Interviewer: A binder to this HicA family toxin, from a bacterial type II toxin-antitoxin system, faces a surface where oily, polar and charged side chains sit close together. How does a nanobody cover the oily parts while giving the others partners in place of water?

The target sequence is: MKLPRDLTGDELLRGLKRIGYLLERQAGSHMILKCDSPRTHSVTVPNHKPIKVGTLSSILHEIALQRSLSVEALLGELKL

The starting nanobody is: QVQLVESGGGLVQAGGSLRLSCAASGFTFGITVTGWYRQAPGKQRELVAAIHSDGGTKYADFVEGRFTISRGNAKNTVYLQMNSLSVEDTAVYYCATLRRVGEYHTKLYWGQGTQVTVSS

The two are predicted to dock like this:
Amino acid sequence: MKLPRDLTGDELLRGLKRIGYLLERQAGSHMILKCDSPRTHSVTVPNHKPIKVGTLSSILHEIALQRSLSVEALLGELKL
Amino acid sequence: QVQLVESGGGLVQAGGSLRLSCAASGFTFGITVTGWYRQAPGKQRELVAAIHSDGGTKYADFVEGRFTISRGNAKNTVYLQMNSLSVEDTAVYYCATLRRVGEYHTKLYWGQGTQVTVSS
Repeated sequence: MKLPRDLTGDELLRGLKRIGYLLERQAGSHMILKCDSPRTHSVTVPNHKPIKVGTLSSILHEIALQRSLSVEALLGELKL
Repeated sequence: QVQLVESGGGLVQAGGSLRLSCAASGFTFGITVTGWYRQAPGKQRELVAAIHSDGGTKYADFVEGRFTISRGNAKNTVYLQMNSLSVEDTAVYYCATLRRVGEYHTKLYWGQGTQVTVSS
């Protein structure tokens, strides 16, 4: 699987908003997002330009497991 | 020390069954969802099944009713019962667990993987 290069925190936030995530608050250099589907959960996204690839991979796997998806399926939904 | 240990993999003939286990240690609470993923050589790691703390389950379409994810009585162990295995199920199977570690924070843990090989 190929992850987006040079993806910023703002771009990831934009993709996550498409699938039901809302920025709840910003805590220092991190944005805290909330989603109620399939169950209420929060995820933390760094406010970086860009997000390091290893960090991006970790975030995408966390979100995918919360939503019971593969990372490939999640990337398709995010349309980054 | 927080650790996930998979077991139950091995070699099996097509049509056979295996039961994988994922045991969490070092956790006392906070597990929100556990999933099984698999990765065949040269392929992407893909979700097989997930079980949430409320008992809700989800399966990938390719499972086609052949696998069942379940949680043990102690809730620190998650099982994947795999029936009607085919050569296409050959992969390393990984468990992954999300744990709530704060009001706004979860942490993702991966096991080291267990090999499943299905021979025809």

Designer: It starts with framework and CDR residues around a target helix bearing His61, Glu62, Leu65 and Gln66, while CDR2 reaches target Arg39. Numbering is sequential along each chain, with no antibody scheme. All structures here are computer models, and the binding effects are predicted from them, not measured.

Interviewer: What does Val33Asn do in CDR1?

Designer: It is predicted to bind more weakly. Valine rests against target Leu65, but the variant cannot be placed reliably, so asparagine's contacts are unknown.

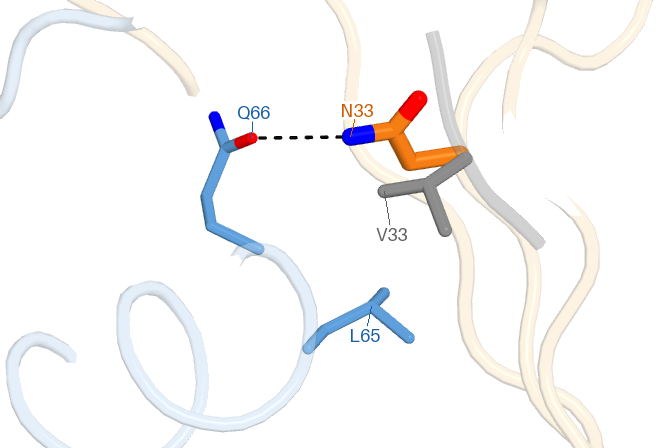
Val33Asn near target Leu65 and Gln66, with the old side chain gray, the new one orange and target residues blue. Here and below, any dashes link polar atoms that lie close in one sampled model; a bond that most other predictions lack is treated as absent in the text.

Interviewer: And Leu108Ile in CDR3?

Designer: Predicted binding is about the same, so the parent, our best design so far, stays. Both isomers lie against target His61, which apparently accepts either shape.

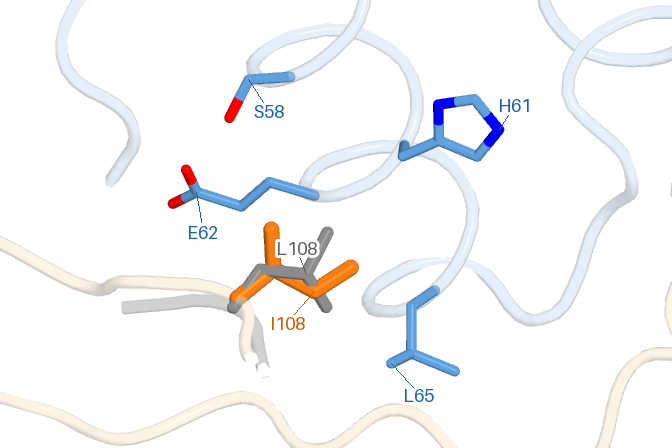
Leu108Ile near target Ser58, His61, Glu62 and Leu65.

Interviewer: What about Ala50Tyr in CDR2?

Designer: That variant is predicted to bind far more weakly. Alanine only grazes target Ser68, and tyrosine yields no dependable complex. The ring may lack room.

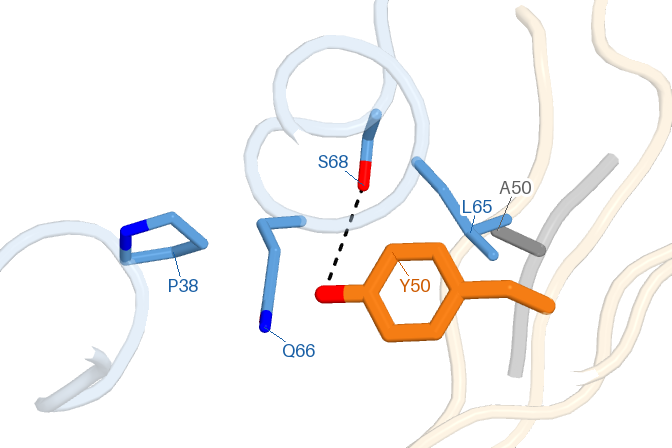
Ala50Tyr near target Pro38, Leu65, Gln66 and Ser68.

Interviewer: How does His52Ala/Leu108Tyr fare?

Designer: Weaker binding is predicted. In the parent, CDR2's His52 hydrogen-bonds to target Arg39 and Ser68, which alanine's side chain cannot do. The variant's placement is uncertain, however, and the tyrosine could also be responsible.

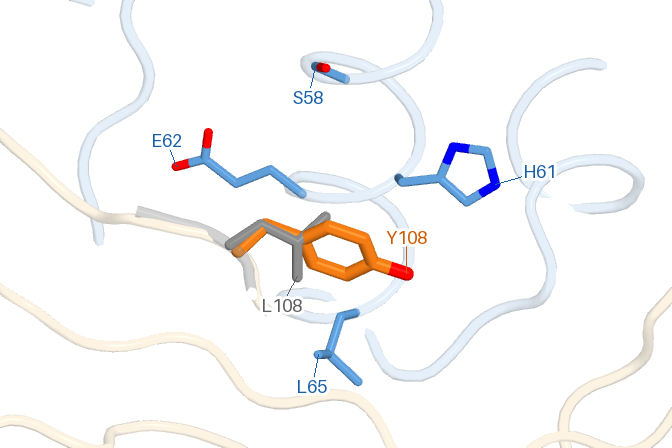
Leu108Tyr near target Ser58, His61, Glu62 and Leu65.

Interviewer: And Leu108Ser alone?

Designer: It is predicted to bind more weakly, with no clear binding geometry. Since isoleucine is tolerated, serine is probably too small or polar to cover target His61.

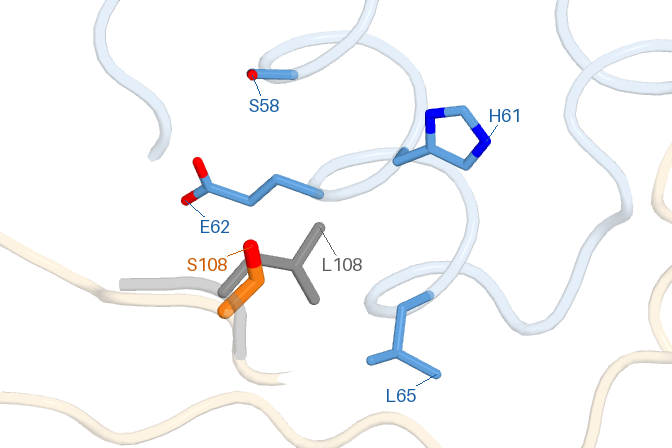
Leu108Ser near target Ser58, His61, Glu62 and Leu65.

Interviewer: What happens with Lys58Thr/Leu98His?

Designer: Predicted binding is much weaker. CDR2's Lys58 lies against target Ser68, and CDR3's Leu98 against target Glu62, Leu65 and Gln66. Either fit might be disturbed, but the model is too uncertain to show how.

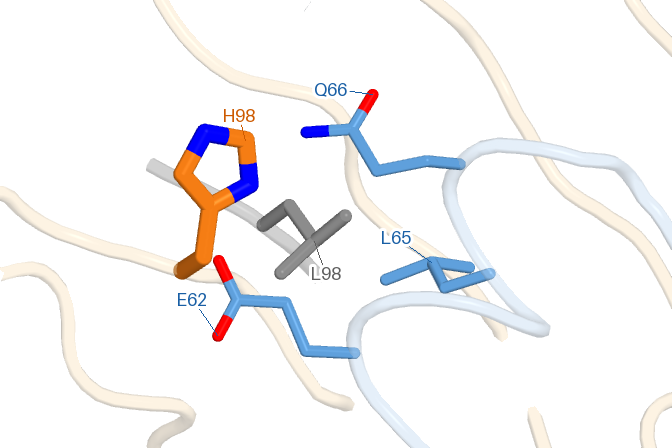
Leu98His near target Glu62, Leu65 and Gln66.

Interviewer: And His52Phe/Tyr104Arg?

Designer: This pair is predicted to bind more weakly, without a trustworthy arrangement. Phenylalanine cannot make histidine's hydrogen bonds, while arginine puts positive charge where CDR3's tyrosine meets target Arg25 and Ile32. Either could hurt.

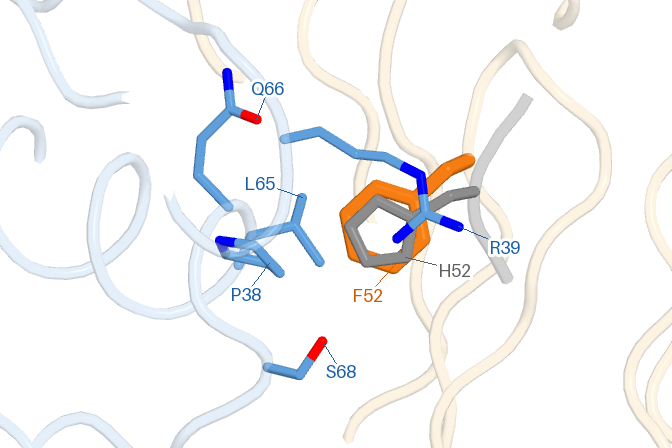
His52Phe near target Pro38, Arg39, Leu65, Gln66 and Ser68.

Interviewer: What does Thr106Asn do in CDR3?

Designer: It is predicted to bind more tightly and becomes the parent. Asparagine keeps threonine's hydrogen bond to target Glu62 and adds one to the backbone of target Ser42. The longer amide bridges helix and strand, which seems to outweigh binder Leu98 losing contact with target Leu65.

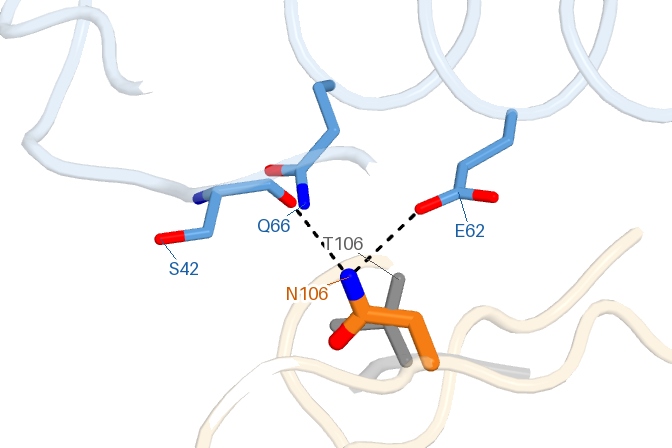
Thr106Asn near target Ser42, Glu62 and Gln66.

Interviewer: How does Val33Asn fare on this parent?

Designer: The prediction is weaker binding. Asparagine stays against target Leu65 and hydrogen-bonds to target Ser68 and the Leu65 and Gln66 backbones. Binder Leu98 and His105 also gain contacts. However, framework Tyr37 loses its hold on target Leu65 and the Leu69 backbone, and binder His52 its bond to target Ser68, which may cost more.

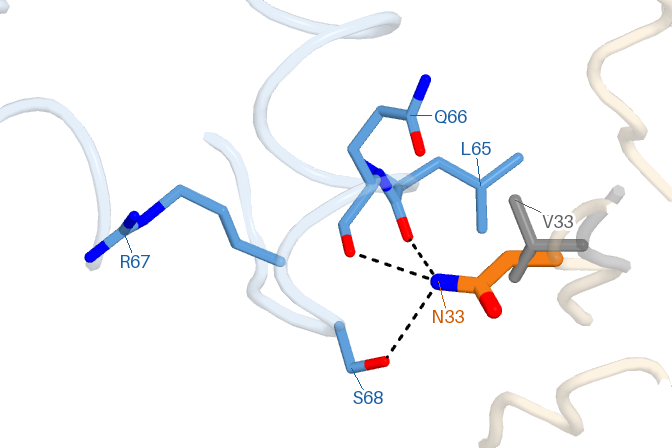
Val33Asn near target Leu65, Gln66, Arg67 and Ser68.

Interviewer: And Val33Ala/Asn106Thr?

Designer: Together they are predicted to bind more weakly. Alanine hardly reaches target Leu65, and threonine gives up the bonds to target Ser42 and Glu62. Binder Tyr37 and Tyr104 lose hydrogen bonds too, and gains elsewhere apparently fail to compensate.

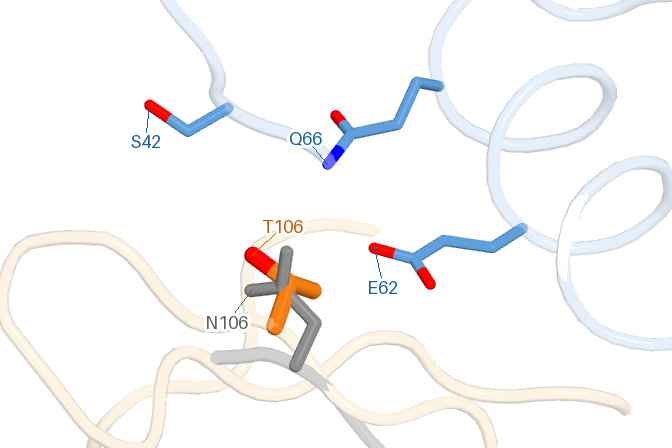
Asn106Thr near target Ser42, Glu62 and Gln66.

Interviewer: What about Gly56Ile/Leu98Thr?

Designer: It is predicted to bind much more weakly. Isoleucine in CDR2 meets target Arg39, which glycine only brushes. Threonine trades leucine's packing against target Glu62 and Gln66 for contact with Leu65 and a hydrogen bond to Gln66. These contacts do not explain so large a drop.

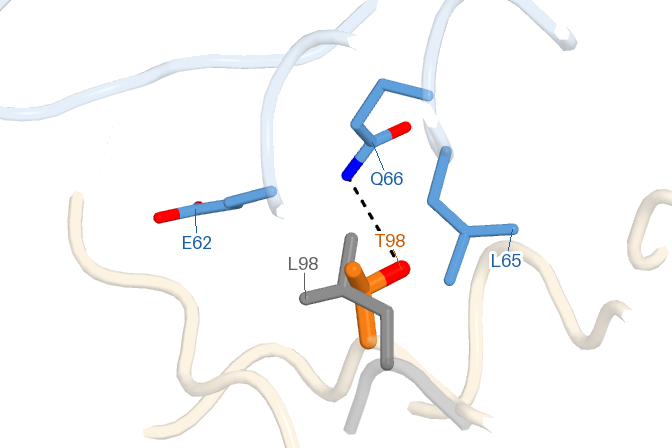
Leu98Thr near target Glu62, Leu65 and Gln66.

Interviewer: And Leu98Asn by itself?

Designer: Modelled binding weakens. Asparagine only skims target Glu62, Leu65 and Gln66, suggesting that leucine's nonpolar bulk fits better along the carbon portions of these side chains.

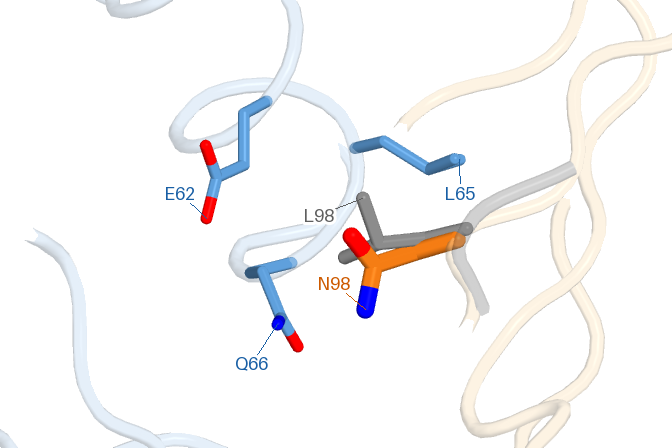
Leu98Asn near target Glu62, Leu65 and Gln66.

Interviewer: What comes of Phe29Ser/Arg100Lys?

Designer: This variant is predicted to bind more tightly, and both mutations carry forward. Neither position, in CDR1 and CDR3 respectively, touches the target consistently before or after, so contacts offer no explanation. An effect on loop shape is possible.

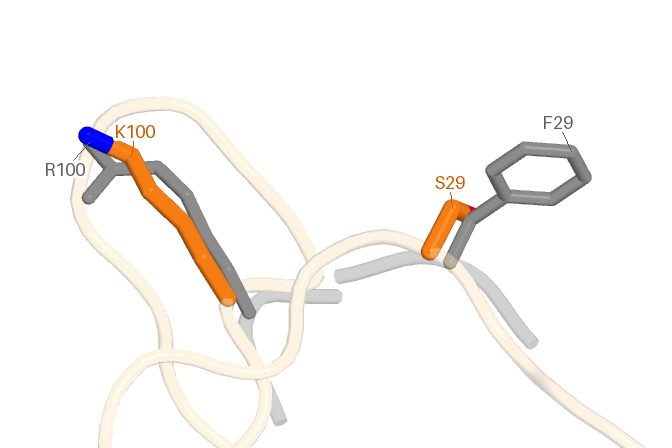
Phe29Ser/Arg100Lys, with no target residue close enough to be drawn.

Interviewer: How about Gly35Phe/Tyr104Asn?

Designer: Far weaker binding is predicted, and no reliable complex emerges. Phenylalanine may crowd target Leu65, which CDR1's glycine just reaches, while asparagine removes the ring lying against target Arg25 and Ile32. Their effects cannot be separated.

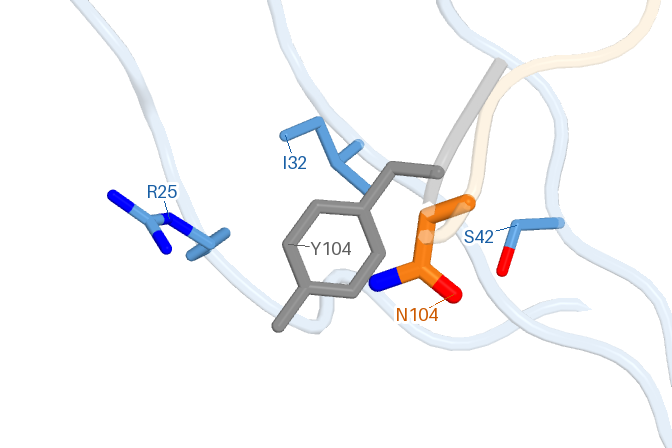
Tyr104Asn, with the variant laid onto the parent's pose, near target Arg25, Ile32 and Ser42.

Interviewer: And Gly56Arg/Lys100Arg?

Designer: It is predicted to bind more weakly. Binder Arg56 now lies against target Arg39, so repulsion between like charges is plausible. Binder Arg100 makes no lasting contact, but that reversal could matter too.

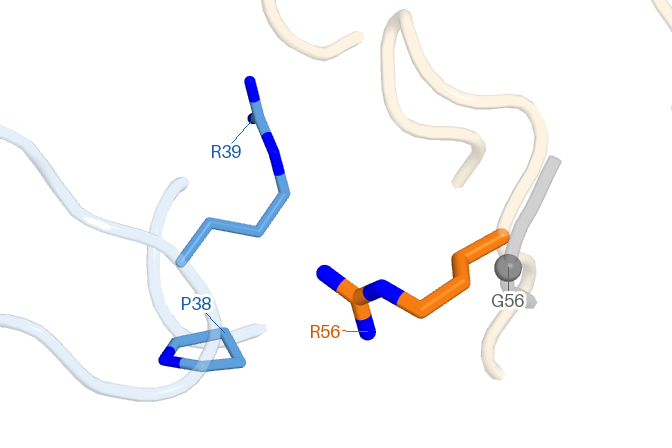
Gly56Arg near target Pro38 and Arg39.

Interviewer: What does Ala96Trp do in CDR3?

Designer: Predicted binding falls sharply. Alanine sits at the edge of contact with target Leu65, and the variant has no credible placement. Tryptophan is probably too large.

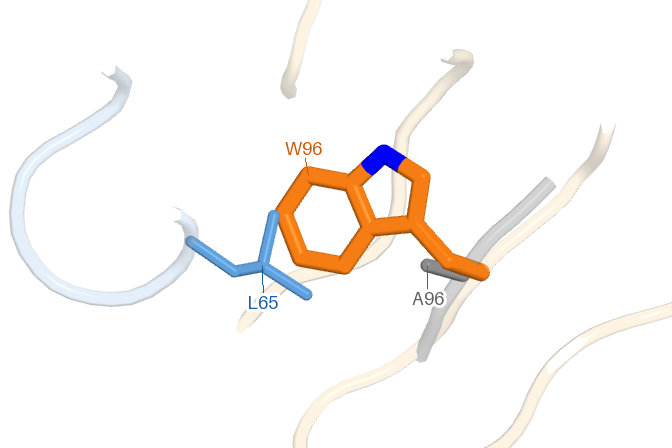
Ala96Trp, with the variant laid onto the parent's pose, near target Leu65.

Interviewer: And His52Pro/Ala96Gly?

Designer: That pair is predicted to bind far more weakly. Proline still meets target Arg39 but loses the bond to target Ser68, while glycine, like alanine, scarcely contacts target Leu65. Both alter backbone flexibility, which may matter more than these modest contact changes.

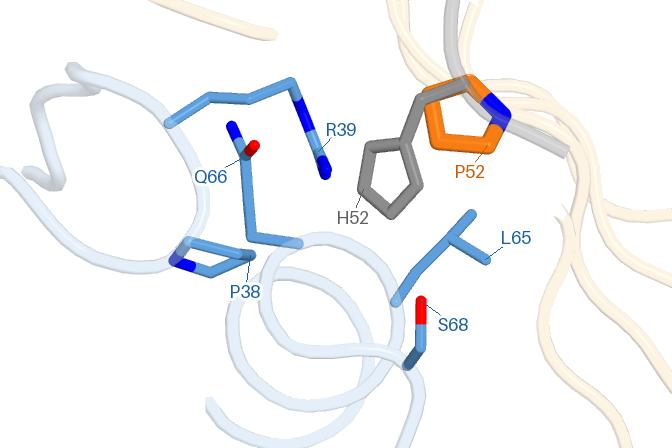
His52Pro near target Pro38, Arg39, Leu65, Gln66 and Ser68.

Interviewer: What does Val33Asn do on the current parent?

Designer: Here it is predicted to bind more tightly, and it is kept. Like valine, asparagine rests against target Leu65. Binder Gln44 gains contact with target Glu72, binder Leu98 regains target Leu65, and binder His52 shifts its hydrogen bond from target Ser68 to Arg39. Binder Tyr37 loses target Leu65 but this time keeps its bond to the target Leu69 backbone, which may help explain the difference. The mutation's effect appears to depend on its background, now including Phe29Ser/Arg100Lys.

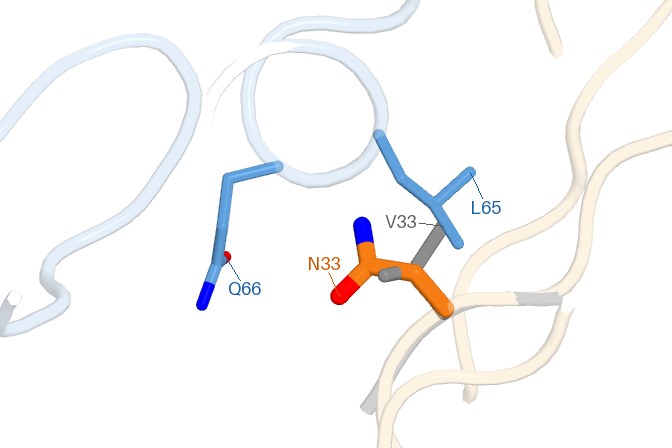
Val33Asn near target Leu65 and Gln66.

Interviewer: Which design is best overall?

Designer: Phe29Ser/Val33Asn/Arg100Lys/Thr106Asn is predicted to bind far more tightly than the start, with moderate confidence in its modelled interface.

Its sequence is: QVQLVESGGGLVQAGGSLRLSCAASGFTSGITNTGWYRQAPGKQRELVAAIHSDGGTKYADFVEGRFTISRGNAKNTVYLQMNSLSVEDTAVYYCATLRKVGEYHNKLYWGQGTQVTVSS

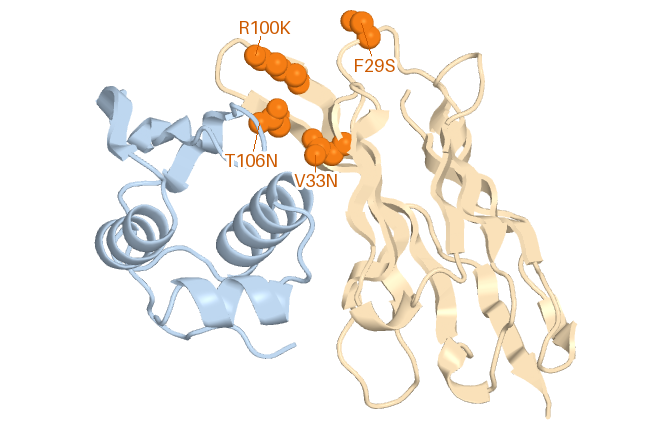
The final complex, with the target pale blue, the binder pale orange and side chains that differ from the start as orange spheres.

Interviewer: So what does this target want from a binder?

Designer: The predictions favor nonpolar cover along the target helix: leucine at binder position 98, and leucine or isoleucine at 108, joining framework Trp110 against target His61. They also favor asparagine at binder position 106, linking target Ser42 and Glu62. Asparagine at 33 helps only in the background carrying binder Ser29 and Lys100.

The best model retains binder His52 and a salt-bridging Asp54 at target Arg39, binder Lys58 at target Ser68, and the ring of binder Tyr104 against target Arg25 and Ile32. Framework Tyr37, Gln44 and Leu47 complete the interface, although no variant isolates any of these retained residues.

The predictions argue against large rings at binder positions 50 and 96, small polar residues at 98 and 108 and, less certainly, bulk at 35 or positive charge beside target Arg39.